# Mutating a minibinder against an isopropylmalate dehydratase subunit

The target is 3-isopropylmalate dehydratase small subunit 1 from Arabidopsis thaliana. The site spans several helices and loops, including the C-terminal tail of the chain shown.

Target sequence: SAAEPQERKTFHGLCYVVGDNIDTDQIIPAEFLTLVPSNPEEYEKLGSYALVGLPASYKERFVQPGEMKTKYSIIIGGENFGCGSSREHAPVCLGAAGAKAVVAQSYARIFFRNSVATGEVYPLDSEVRVCDECTTGDVATVELREGDSILINHTTGKEYKLKPIGDAGPVIDAGGIFAYARKAGMIPSAAA

The starting design is a 64-residue minibinder: MPRLSISEEALKILKLLRKIFPFDSDSDVEYWVNRFRDYLREHFGDDDDKDDFDDLRRIFRRFR

Modelled complex:
């Protein structure tokens, strides 16, 4: 196509829907924090445990037993996603599992920072309580824009405005704060 | 193994961080100091350069 290149980024896939106060023990239990994200096999293993700490009331699991990847590329949450202890492994395990974006009412500061620092997932904010209107398995698209971003739920036909990701967008695009800094020439490449 | 100029890199990264994140408490400062330390250890090896991180901490606090 002849259309222009633009900074627009889209994620299309199935939604996994959770409620409020999804904490870091639910996202990645402490027993798995000994896995090292810079080791590719351990990174994949972290992905297989993403959201394994959710209570049994979540009958559909984010990653099926025996699988290393989720079929859900978009996580829909309520208030205070990623609360609890500081765990860099929380966004890491979500990204390793194959999630691209979280759309939530709000985020704990530390989860938002870890998401941007690692570049693993896009943490997007909605003013409307989207988790009450979406169901796990819905098909959706998240489109990142210069202004407001958008979540399109193709299953329900509804669209939701999302706050702009702002300057965090290019950082996540690059693979996190230090990858961005290297790409931008702010710090030198790693020594051989 | 080359050693980074922490003051220059810190200032470049700090300007970016202040555009994206709140930077109003000591815990905000300590978070980014620790992230920078972990990055240096992972990519340039572990060494005993505590004075460099104290300088980094001082720089970040001045721009808080």

In the starting model, the binder's first helix lies along target residues that include V171, I177 and M186. The following loop reaches target R109 and V116, and the second helix runs past target R113, N114 and F178 toward the tail. Every structure and binding effect described here is computed, and none has been measured. Each mutant is made from, and compared with, the best design so far, called the incumbent.

## 1. What does P2R/R3K/L17V do?

P2R/R3K/L17V is predicted to stabilize the complex and becomes the incumbent. Binder loop positions 2 and 3 make no lasting target contact before or after. In helix 1, the shorter valine gives up the leucine's contact with target I177, while binder W32 gains contact with I177 and binder L16 with target M186. A smaller side chain may let its neighbors settle closer, but no single mutation can be credited.

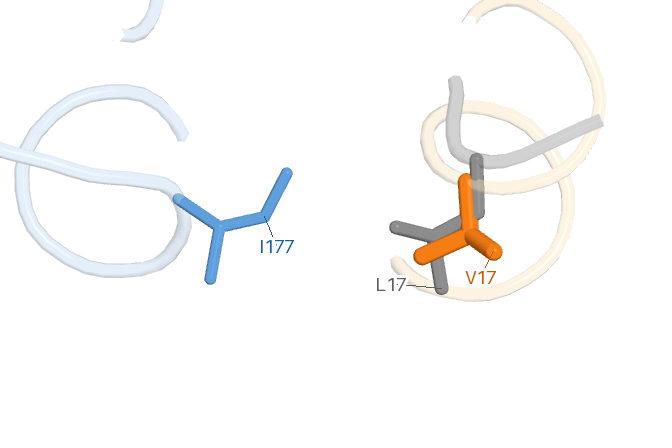
L17V beside target I177, with the old side chain gray, the new one orange and the target blue. In every panel, a dashed line is a polar contact in that particular model; the text counts only contacts that most of the models share.

## 2. How does Y31F/H43F fare?

Y31F/H43F scores below the incumbent and is dropped. Both positions are in binder helix 2. F31 still rests against target R113 and N114 but lacks the hydroxyl that hydrogen-bonds to N114. F43 lies against target P188 and A190, where histidine only grazes R182 and A190. The lost hydrogen bond is a plausible cause, though the mutations are not separated.

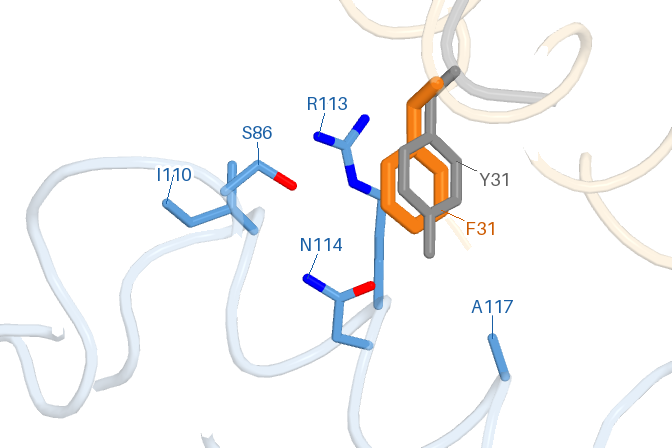
Y31F with target I110, R113 and N114.

## 3. What happens with Y31H?

Predicted affinity is far lower with Y31H, so the incumbent stays. The mutant cannot be placed reliably on the target, leaving its contacts unknown. Histidine can form hydrogen bonds, but it is probably too short to reproduce both tyrosine's bond to target N114 and its fit against R113.

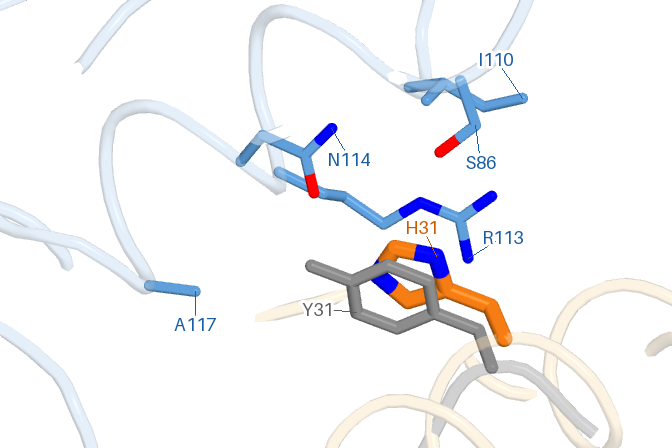
Y31H near target R113, N114 and A117.

## 4. What is the effect of F44Y/R62E?

The calculation favors F44Y/R62E, and both mutations carry forward. In binder helix 2, Y44 brushes target P188, whereas F44 has no persistent contact in the incumbent. Position 62, in helix 3, stays out of the interface. Elsewhere, binder I20 gains contact with target V171, and binder D24 loses a salt bridge to target R109. These shifts do not clearly explain the gain.

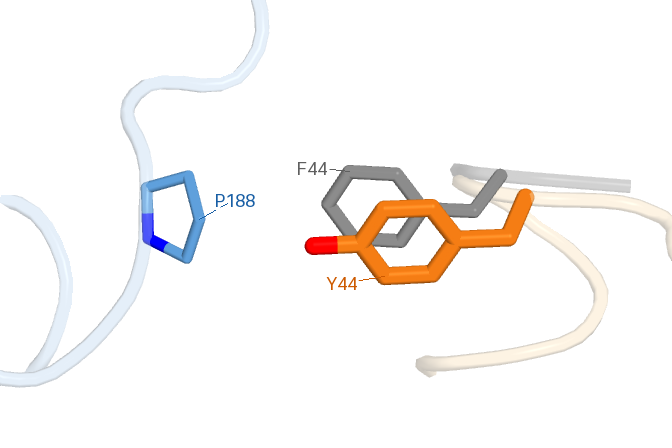
F44Y next to target P188.

## 5. How does S25G/R35W/F36K compare?

S25G/R35W/F36K is predicted to be very harmful and is discarded. In the incumbent, loop residue S25 skims target R109, helix 2 residue R35 forms a salt bridge with target E88, and both R35 and F36 press against target F178. The mutant has no dependable binding geometry. Tryptophan cannot keep the salt bridge, lysine brings charge to a nonpolar contact, and glycine may loosen the loop; any of these could contribute.

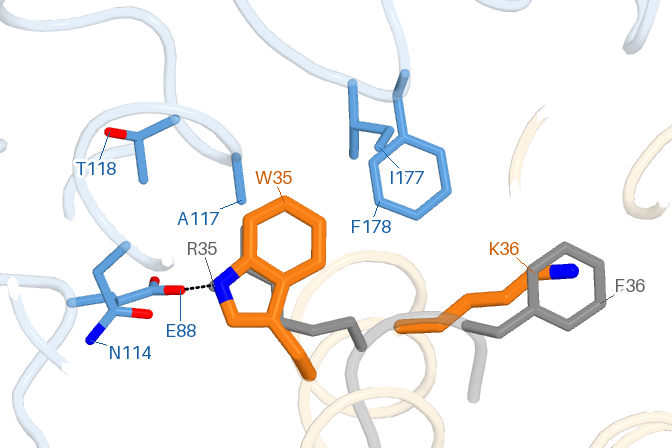
R35W and F36K with target E88, I177 and F178.

## 6. What follows from I20R/Y39L?

I20R/Y39L scores far below the incumbent and is not kept. Binder I20, in helix 1, normally meets target D167, A168 and V171, while Y39, in helix 2, covers target F178 and I187. The mutant's placement is uncertain. Arginine may fit poorly against the small nonpolar residues despite the nearby aspartate, and leucine may lack tyrosine's reach.

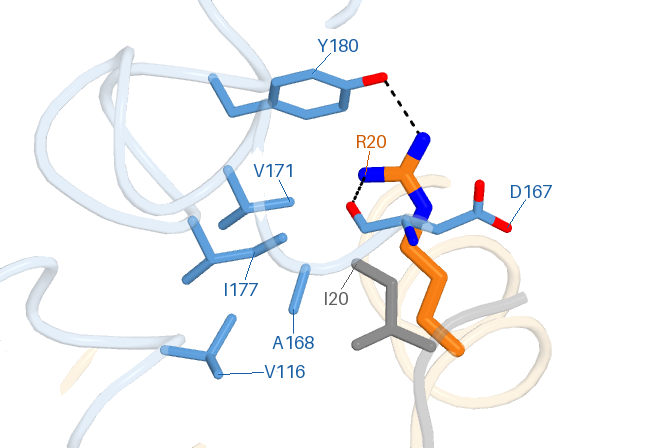
I20R among target D167, A168 and V171.

## 7. Does E9Y make a difference?

E9Y is predicted to be harmless but no real help, so the incumbent keeps E9. Either side chain at this helix 1 position lies against target I187 and P188, suggesting that the contact does not require a charge. Binder Y39 gains a hydrogen bond to target R182 without evident benefit.

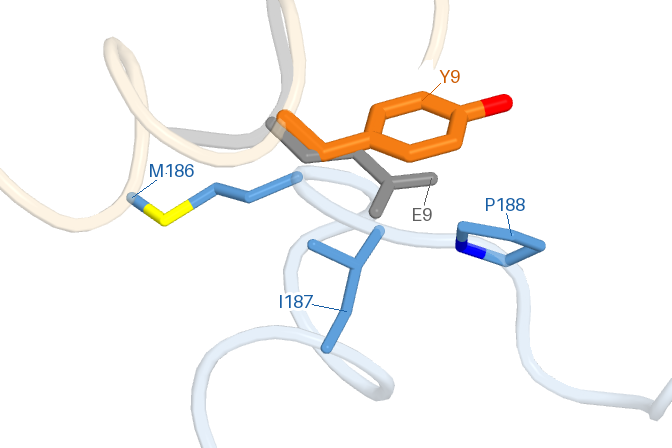
E9Y alongside target M186, I187 and P188.

## 8. What does L16G/F21Y/P22E change?

L16G/F21Y/P22E is strongly disfavored by the calculation and is set aside. The incumbent's L16, in helix 1, contacts target I177 and Y180; in its loop, F21 meets target F112, R113 and V116, and P22 meets R109. No trustworthy arrangement emerges for the mutant. Glycine removes a nonpolar side chain and tends to weaken helices, tyrosine adds a hydroxyl that may not fit, and losing proline frees the loop. Their shares of the loss are unknown.

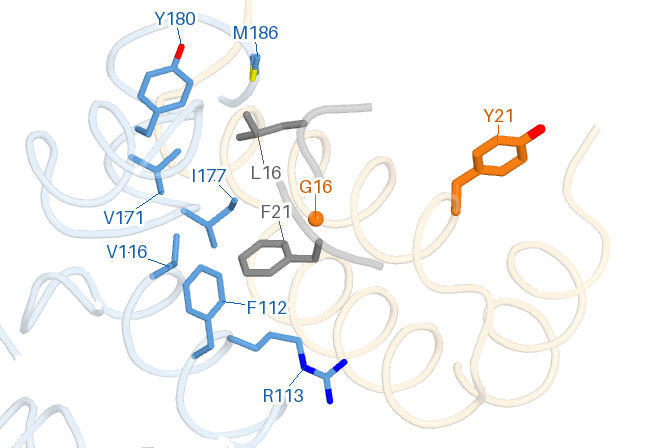
F21Y and L16G laid onto the earlier design's pose, with target F112, R113, V116, I177 and Y180.

## 9. Where does K12Y/F21R land?

K12Y/F21R has far lower predicted affinity, and the incumbent stands. Binder K12, in helix 1, originally touches target M186, but the mutant's contacts cannot be assigned. Replacing the F21 ring with a positive charge near target R113 and V116 seems unfavorable, although K12Y may also play a part.

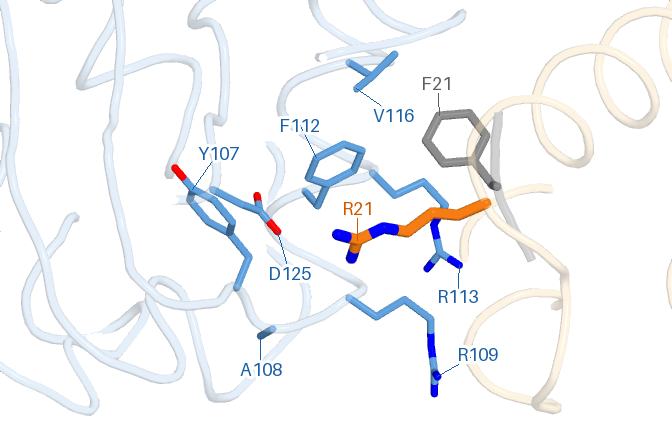
F21R with target R109, F112, R113 and V116.

## 10. What comes of V17D/Y31Q/Y44T?

V17D/Y31Q/Y44T is predicted to destabilize the complex greatly and is rejected. Binder V17 and Y44 only lightly touch target I177 and P188, respectively, whereas Y31 sits against target I110, R113 and N114 and hydrogen-bonds to the last. With no reliable model of the mutant complex, the lost ring at 31 and the new charge at 17 are only suspects.

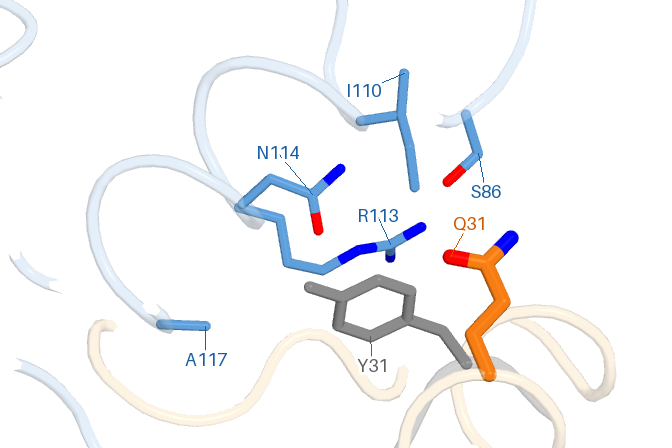
Y31Q laid onto the earlier design's pose, near target I110, R113 and N114.

## 11. How does K19M/F21V/P22D turn out?

The calculation strongly disfavors K19M/F21V/P22D, leaving the incumbent in place. Binder K19, in helix 1, has only a glancing contact with target D167, so the loop mutations seem likelier causes, though the mutant's position is unresolved. Valine probably cannot span target F112, R113 and V116 as phenylalanine does. Aspartate could in principle pair with target R109, but it sacrifices proline's rigidity.

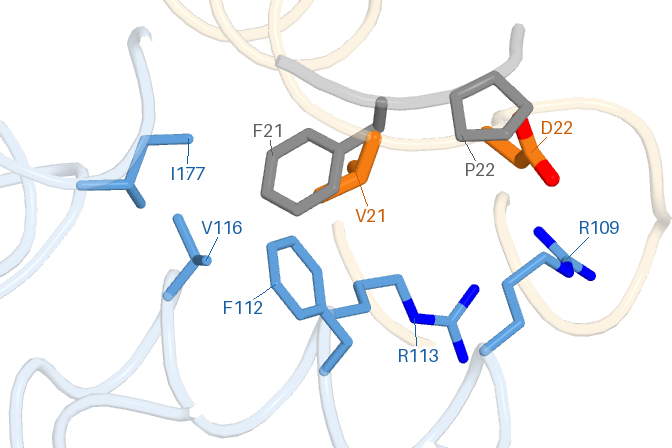
F21V and P22D facing target R109, F112, R113 and V116.

## 12. What about V17T?

V17T scores far below the incumbent, which keeps its valine. The mutant has no convincing docked structure, and valine's faint contact with target I177 does not explain so large an effect. Threonine is about the same size but polar, so binder position 17 may need to be nonpolar to support the surrounding packing.

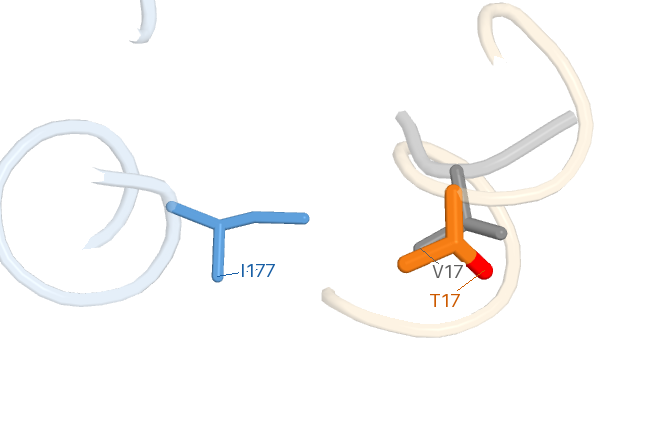
V17T beside target I177.

## 13. What does K12N do?

K12N is predicted to be helpful and gives the new incumbent. Asparagine keeps lysine's contact with target M186 and adds a hydrogen bond to that residue's backbone. Binder I13 and F21 also gain contact with target I177, and binder H43 with target P188. The short amide plausibly anchors helix 1 to the target's tail, where a loop leaves backbone groups available.

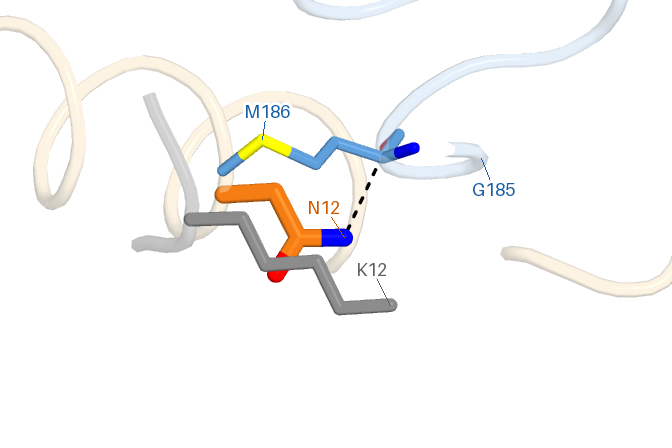
K12N with target G185 and M186.

## 14. How does E9D/Y31F/H43D fare?

Predicted affinity is much lower for E9D/Y31F/H43D, which is not adopted. Binder D9 retains contact with target I187 and P188, while F31 loses the hydrogen bond to target N114. D43 gains a salt bridge to target R182 and keeps A190, but gives up histidine's contacts with P188 and A191. Binder F21 also parts from target I177, and binder W32 from target R113. The new salt bridge apparently cannot offset these losses.

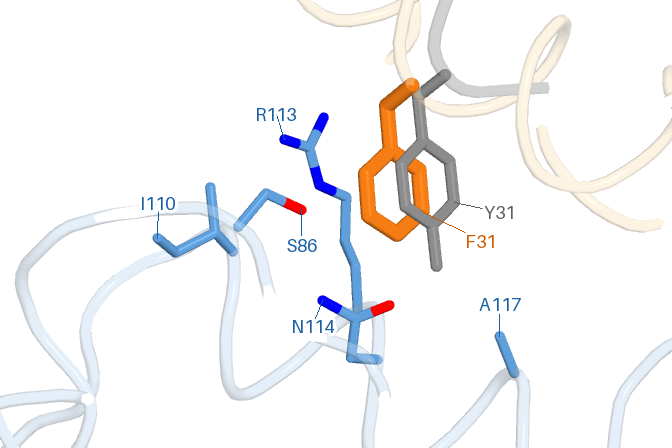
Y31F among target S86, I110, R113 and N114.

## 15. What happens with E9D/Y31F?

E9D/Y31F is likewise predicted to be very harmful and is dropped, so the previous decline does not require H43D. Both new side chains keep their packing partners, but the bond to target N114 is gone, and binder I13 and F21 lose contact with target I177. Every mutant carrying Y31F scores lower, which points to the hydroxyl, although a cost from E9D cannot be excluded.

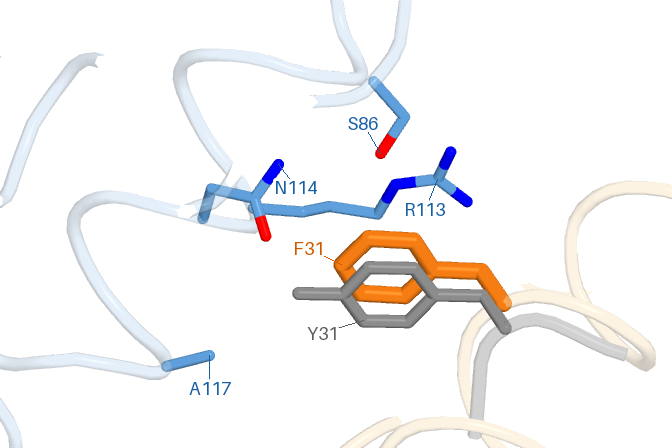
Y31F with target S86, R113, N114 and A117.

## Which design results?

The best design carries P2R/R3K/K12N/L17V/F44Y/R62E. It scores far above the start, and its interface is predicted with confidence.

Final sequence: MRKLSISEEALNILKLVRKIFPFDSDSDVEYWVNRFRDYLREHYGDDDDKDDFDDLRRIFREFR

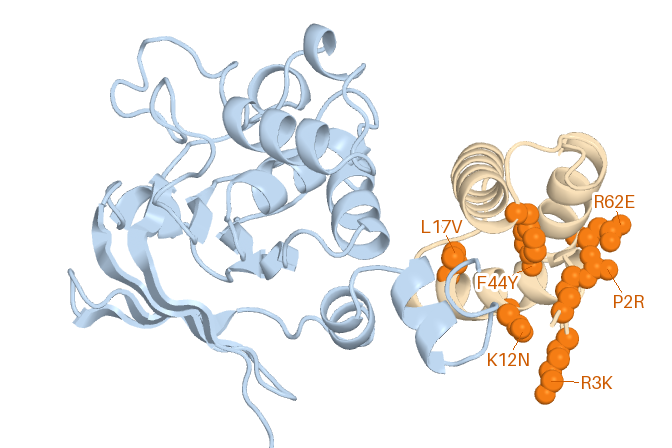
The final complex, with the target pale blue, the binder pale orange and side chains that differ from the start as orange spheres.

## What does this target want from a binder?

The predictions favor nonpolar and aromatic side chains over target V171, I177, F178, Y180 and I187, supplied by binder I13, L16, I20, W32, F36 and Y39. In the binder's loop, they favor F21 against target R113 and V116, with P22 beside R109. Support for these positions comes from modelled contacts and combined mutations, so their individual weights are uncertain.

The favored polar contacts are a tyrosine at binder position 31, bonded to target N114, and an asparagine at 12, bonded to the backbone of target M186; single mutations support both residues. The model also pairs binder D28 with target R109 and R113, and binder R35 with target E88. Binder position 9 accepts glutamate or tyrosine.

The predictions argue against replacing binder Y31 or making position 17 polar, even though it hardly reaches the target. Less directly, they disfavor stripping the side chain from binder position 16 or putting charges at 20, 21, 22 or 36.